# Nanobody substitutions against a bacterial ABM domain

A lone tryptophan, set in a beta strand, stands out in a mostly helical site on the target, a bacterial ABM domain-containing protein. The binder is a nanobody, whose framework carries the loops CDR1, CDR2 and CDR3. All structures here are predicted, and all changes in binding are computed from them rather than measured.

Target sequence: MIARMWRGIATQERANEYVKHLQHSVFPELRQIDGFKGVYLLRRNSSEDIEFLVLTLWESMDAIRKFAGENPEVAVVAPTARALFREYDAEVKHFEIVLNL

Starting nanobody: QVQLQESGGGLVQAGGSLRLSCAAAGRILSTYNMGWFRQAPGKEREFVGTMLRSTGSTYYADSVKGRFIISRDNAKNTVYLQMNSLKPEDTAVYYCAAYKDLSPGVDYKIYWGQGTQVTVSS

Numbering runs sequentially along each chain and follows no antibody scheme. Each design is compared with the parent sequence, the best one so far.

## Leu29Phe and Tyr108Asp

Q: What happens when Leu29Phe in CDR1 is combined with Tyr108Asp in CDR3?

A: The pair is computed to be unfavorable and is dropped. In the parent sequence, binder Leu29 has no consistent contact, while Tyr108 rests against target Val76. The new design cannot be placed reliably on the target, so contacts cannot explain the result or single out either substitution.

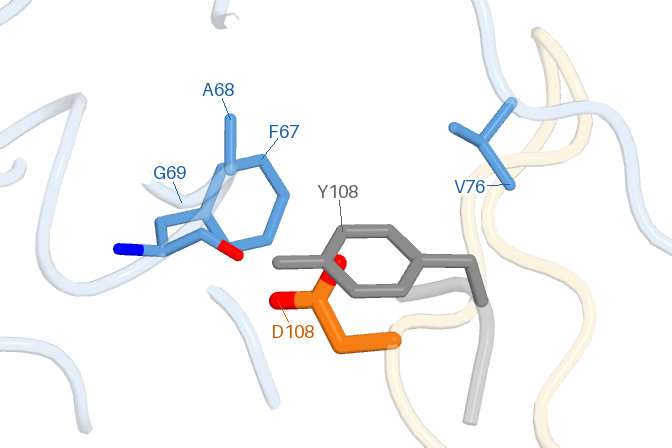
Tyr108Asp is overlaid on the earlier pose, with the old side chain gray, the new one orange, and target Phe67, Ala68, Gly69 and Val76 blue. Only one of the repeated predictions is pictured each time, with dashes for its possible hydrogen bonds; some don't hold up in repeat predictions, and the text doesn't count them.

## Tyr59Val and Gly105Ile

Q: How does Tyr59Val in CDR2 fare alongside Gly105Ile in CDR3?

A: Together they are computed to be unfavorable, so the parent sequence stands. Binder Tyr59 originally covers target Arg14, Ala83 and Leu84, and the binder's Gly105 backbone hydrogen-bonds to target Arg4. Valine may cover too little, or isoleucine may restrict the loop, but no dependable pose emerges to test either idea.

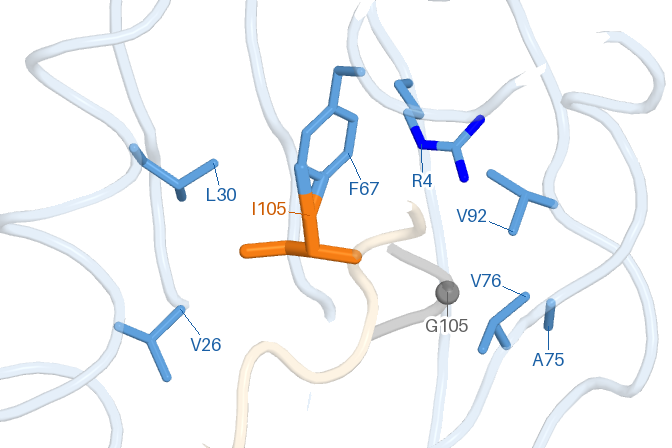
Gly105Ile is shown with target residues including Arg4, Phe67 and Val76.

## Asp101Glu

Q: What does Asp101Glu, which lengthens a CDR3 acid by one carbon, do?

A: It is computed to be favorable and is carried forward. Glutamate keeps the hydrogen bonds to target His21 and Thr80 and reaches Val26, though it gives up packing against Thr80 and a bond to the Ala81 backbone. Binder Pro104 gains target Leu22, Val26 and Phe27, while binder Tyr99 and Leu102 lose some packing. The extra length may let the loop settle onto nonpolar surface while staying anchored.

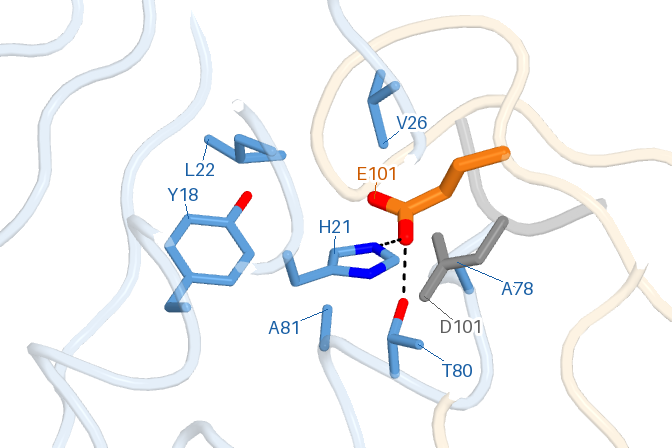
Asp101Glu is shown with target residues including His21, Val26, Ala78 and Thr80.

## Thr55Lys

Q: Does the positive charge of Thr55Lys in CDR2 matter?

A: The substitution is computed to be roughly neutral and is not kept. Threonine hydrogen-bonds to target Glu17, whereas lysine loses that contact and sits near the like charge of target Lys20. A new bond from the binder's Gly105 backbone to target Tyr18 may compensate.

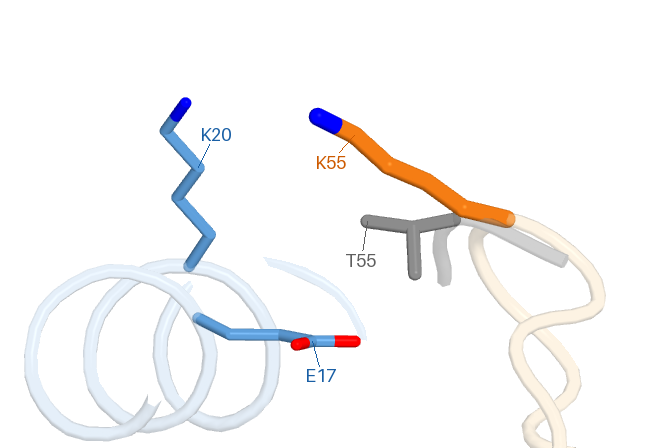
Thr55Lys is shown with target Glu17 and Lys20.

## Tyr59Arg

Q: What follows when Tyr59Arg trades a CDR2 ring for a charge?

A: The design is computed to be unfavorable, and tyrosine stays. Arginine still lies against target Arg14, Ala83 and Leu84 and forms a salt bridge with Glu17. Repulsion from target Arg14, or loss of the aromatic surface, plausibly outweighs that bridge.

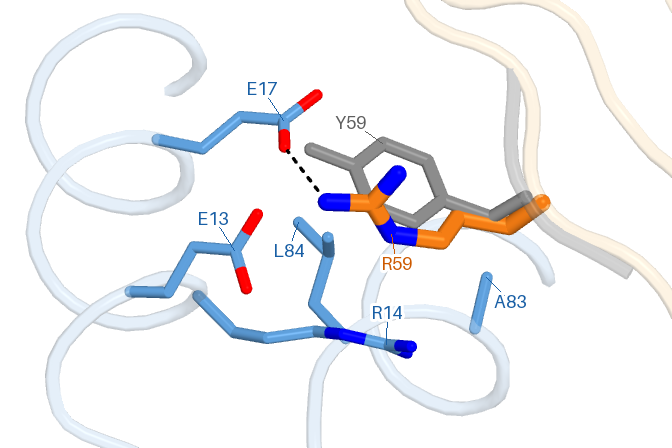
Tyr59Arg is shown with target Glu13, Arg14, Glu17, Ala83 and Leu84.

## Ser57Tyr

Q: How does CDR2 respond to the added bulk of Ser57Tyr?

A: The effect is computed to be about neutral, so serine remains. Serine only grazes target Glu17, while tyrosine lies against Glu17 and Leu84. Binder Tyr59 loses those same partners, which suggests that, despite some gains nearby, the new ring largely takes over its neighbor's job.

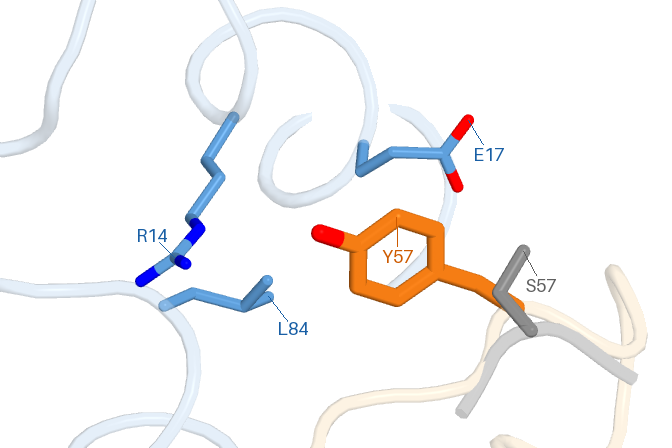
Ser57Tyr is shown with target Arg14, Glu17 and Leu84.

## Tyr59Trp and Tyr108Arg

Q: What comes of pairing Tyr59Trp in CDR2 with Tyr108Arg in CDR3?

A: The pair is computed to be favorable, and both enter the parent sequence. Tryptophan keeps target Ala83 and Leu84 and exchanges Arg14 and Glu17 for His21 and Thr80. Where binder Tyr108 lies along target Val76 to Pro79, arginine instead meets Phe67 and Ala68 and hydrogen-bonds to the target's Lys66 backbone. Binder Arg53 also gains a salt bridge with target Glu29. The broader ring and the new polar anchor may both help, but their effects cannot be separated here.

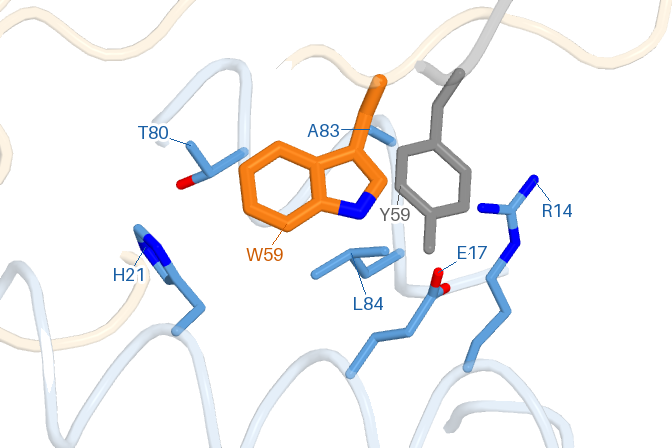
Tyr59Trp is shown with target Arg14, Glu17, His21, Thr80, Ala83 and Leu84.

## Leu52Lys and Pro104Ala

Q: What is the joint effect of Leu52Lys in CDR2 and Pro104Ala in CDR3?

A: It is computed to be strongly unfavorable, and neither is kept. Lysine, like leucine, touches target His21. Alanine retains target Leu22 and Val54 and makes a backbone hydrogen bond to Tyr18, but lacks proline's contacts with Val26, Phe27 and Leu30. Thinner packing, a looser loop or the added charge could each contribute.

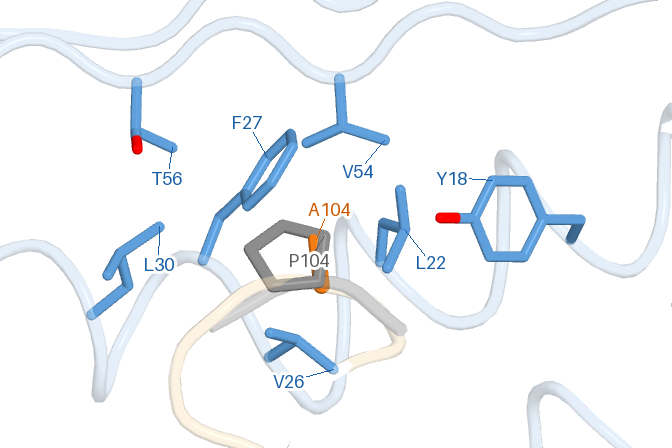
Pro104Ala is shown with target residues including Leu22, Val26, Phe27, Leu30 and Val54.

## Arg108Asp

Q: What does reversing a CDR3 charge with Arg108Asp do?

A: The reversal is computed to be unfavorable, so arginine stays. Aspartate gives up the target's Lys66 backbone, Phe67 and Ala68, and instead touches Ala78 and pairs backbone to backbone with Val76. Its carboxylate cannot donate a hydrogen bond to a backbone carbonyl as arginine can, a likely part of the cost.

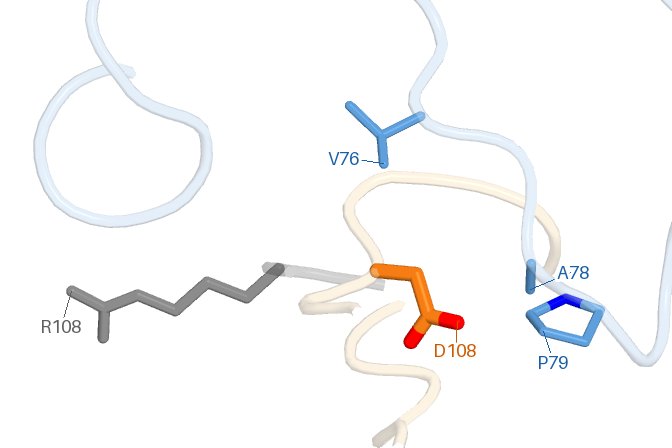
Arg108Asp is shown with target Val76, Ala78 and Pro79, with the old binder overlaid on the new pose.

## Leu52His

Q: How does a polar ring fare in CDR2, as Leu52His?

A: This design is computed to be unfavorable and is set aside. Histidine meets target Ser25 instead of His21. Despite gains elsewhere in CDR3, binder Tyr99 loses target Thr80, and binder Gly105 loses its backbone bond to target Ala78. A rigid, polar ring seems to fit this spot less well than leucine.

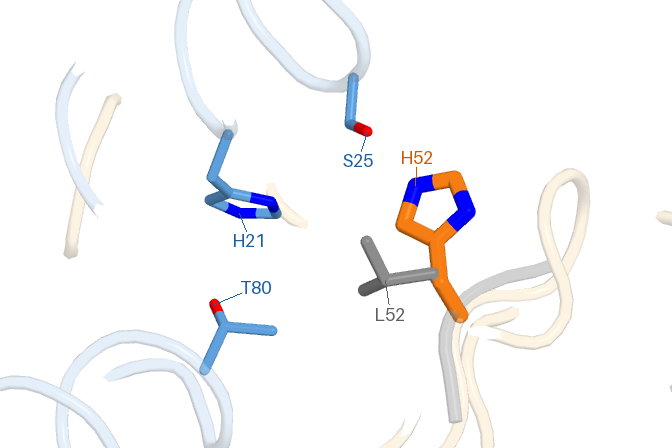
Leu52His is shown with target His21, Ser25 and Thr80.

## Arg108Met

Q: What if Arg108Met leaves this CDR3 side chain long but uncharged?

A: Methionine is computed to be unfavorable, and the parent sequence is unchanged. It lies on target Val76, Ala78 and Pro79 and makes no bond to Lys66, while binder Ile110 loses target Val76 and Pro79. Taken with the aspartate result, this suggests that arginine's polar tip matters beyond its length.

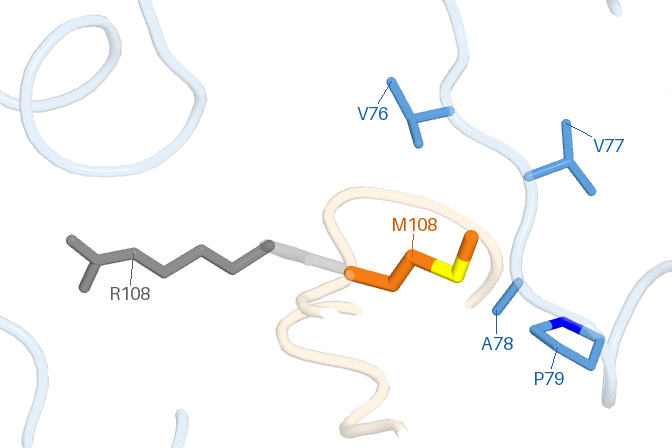
Arg108Met is shown with target Val76, Val77, Ala78 and Pro79, with the old binder overlaid on the new pose.

## Leu52Gly

Q: What happens when Leu52Gly removes a CDR2 side chain altogether?

A: Removal is computed to be unfavorable, so leucine is retained. Glycine loses target His21 and finds no lasting replacement, and binder Tyr99 and Ile110 lose target Thr80 and Pro79, respectively. Leucine's bulk may support the surrounding interface as well as its own contact.

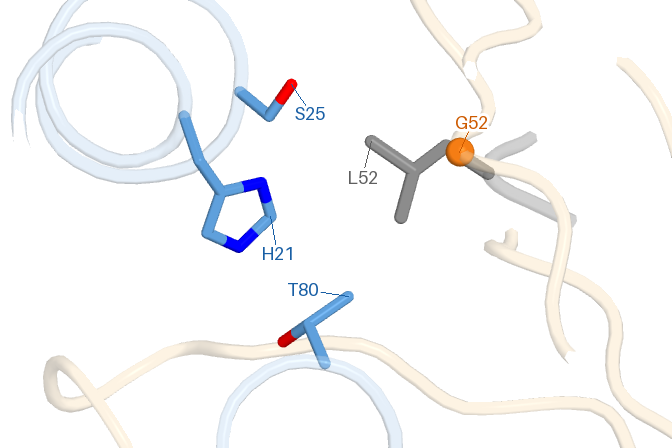
Leu52Gly is shown with target His21, Ser25 and Thr80.

## Asp107Ile

Q: How does Asp107Ile, an exchange of acid for hydrocarbon in CDR3, turn out?

A: It is computed to be favorable and joins the parent sequence. The backbone hydrogen bond with target Val76 persists, and the side chain now rests on Val76 and Ala78. Some neighboring contacts shift, with binder Leu102 and Arg108 leaving target Phe67. Isoleucine probably suits this nonpolar stretch better than a carboxylate, which is costly to take out of water.

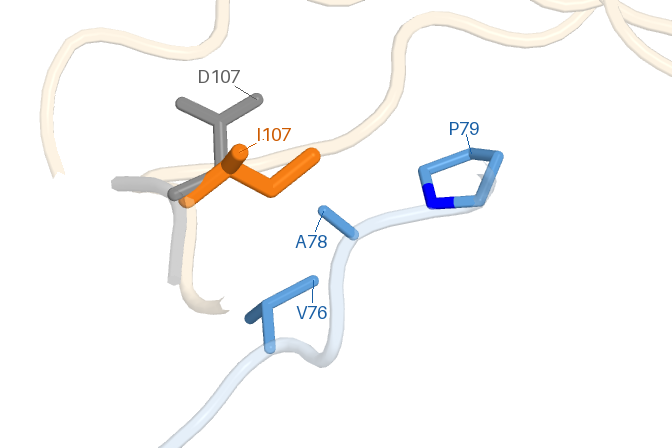
Asp107Ile is shown with target Val76, Ala78 and Pro79.

## Leu52Met

Q: What does the more flexible side chain of Leu52Met do in CDR2?

A: The swap is computed to be essentially neutral, and leucine stays. Methionine keeps target His21 and adds Thr80, which binder Tyr99 loses. Set beside histidine and glycine, it suggests that this position prefers a medium-sized nonpolar side chain.

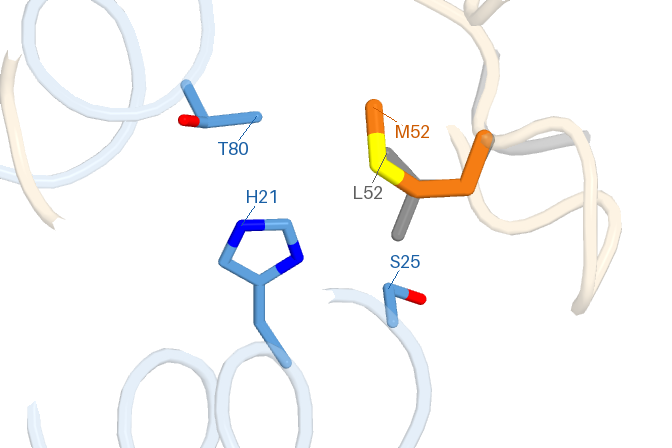
Leu52Met is shown with target His21, Ser25 and Thr80.

## Ser54Asp

Q: What results from placing an acid in CDR2 with Ser54Asp?

A: The substitution is computed to be favorable and is carried forward. Serine and aspartate both hydrogen-bond to target Ser25, and nothing else changes, so the contacts do not explain the gain. A charged acceptor might make a better hydrogen bond, but that is conjecture.

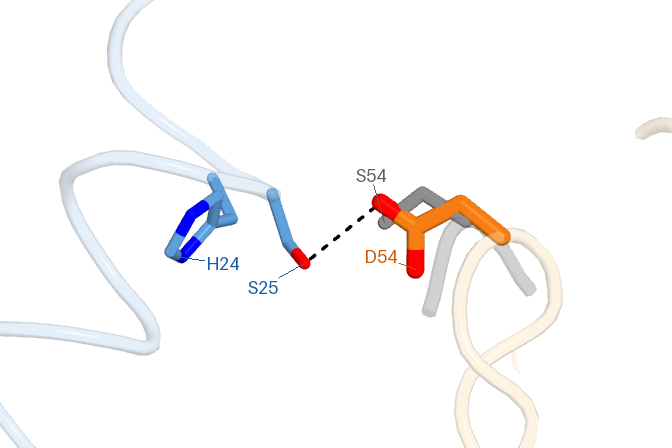
Ser54Asp is shown with target His24 and Ser25.

## Tyr99Glu

Q: How does Tyr99Glu, replacing a CDR3 ring with an acid, fare?

A: It is computed to be strongly unfavorable and is discarded. Tyrosine lies against target Pro79 and Thr80, whereas glutamate hydrogen-bonds to the Thr80 side chain and backbone. Binder Phe37 and Phe47 lose target Arg82, and binder Thr50 loses target Pro79. The new bonds apparently cannot replace the packing around the ring.

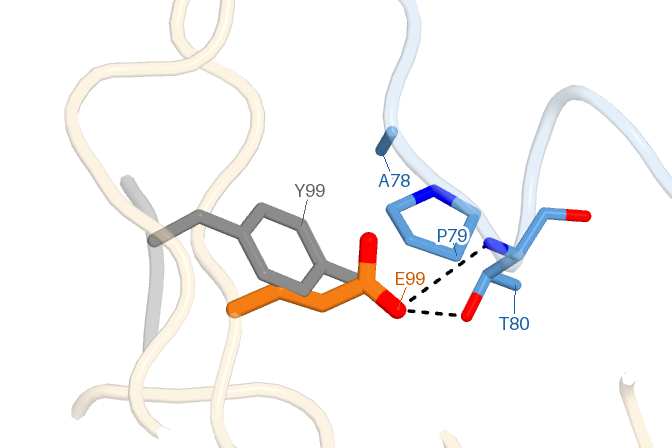
Tyr99Glu is shown with target Ala78, Pro79 and Thr80.

## Tyr99Val

Q: What about Tyr99Val, a small nonpolar residue at the same position?

A: Valine is also computed to be strongly unfavorable, so tyrosine remains. It only brushes target Ala78, Pro79 and Thr80, the nanobody shifts, and binder Phe37, Phe47 and Thr50 lose the same contacts as with glutamate. Both results suggest that the ring's size and shape help seat the binder.

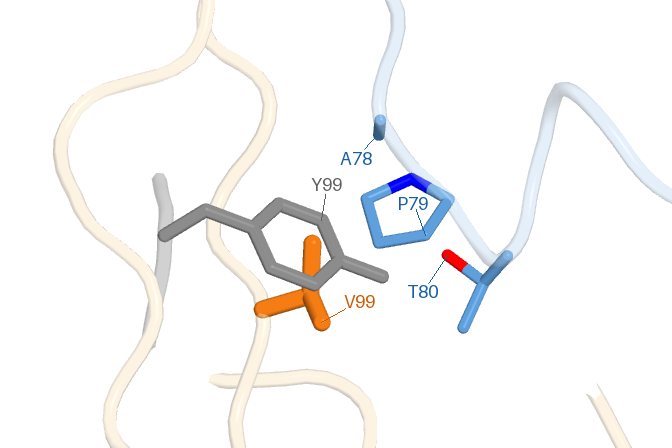
Tyr99Val is shown with target Ala78, Pro79 and Thr80.

## The resulting nanobody

The best design overall carries Ser54Asp, Tyr59Trp, Asp101Glu, Asp107Ile and Tyr108Arg, and is computed to be far more favorable than the start.

Final sequence: QVQLQESGGGLVQAGGSLRLSCAAAGRILSTYNMGWFRQAPGKEREFVGTMLRDTGSTWYADSVKGRFIISRDNAKNTVYLQMNSLKPEDTAVYYCAAYKELSPGVIRKIYWGQGTQVTVSS

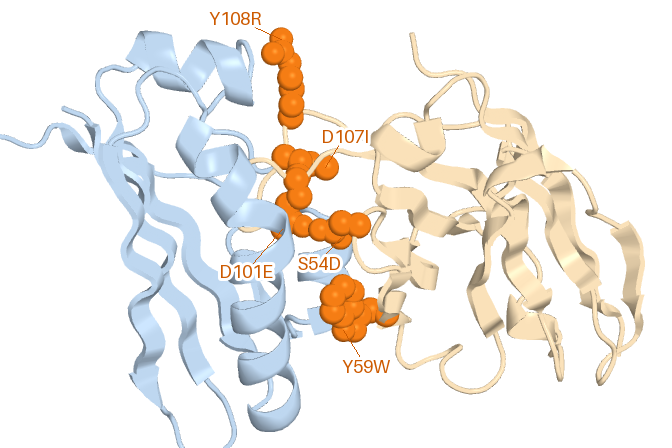
The whole final complex is shown with the target pale blue, the binder pale orange, and side chains that differ from the start as orange spheres.

## What this target wants from a binder

The predictions favor aromatic cover over the target helix from Pro79 to Leu84, supplied by binder Tyr99, Trp59 and the framework residues Phe37 and Phe47. In CDR3, they favor Glu101 linking target His21 and Thr80, nonpolar Ile107 against target Val76 and Ala78, and Arg108 donating a hydrogen bond to the target's Lys66 backbone. Binder Pro104 sits among target Leu22, Val26 and Val54, although its contribution, like that of Trp59, is never isolated. In CDR2, they favor leucine or methionine at 52 beside target His21, and aspartate at 54 beside target Ser25.

The predictions argue against a small or acidic residue at binder position 99, arginine at 59, histidine or glycine at 52, and aspartate or methionine at 108. They give no reward for trading these aromatic rings for a salt bridge or hydrogen bond, or for a contact merely taken from a neighbor.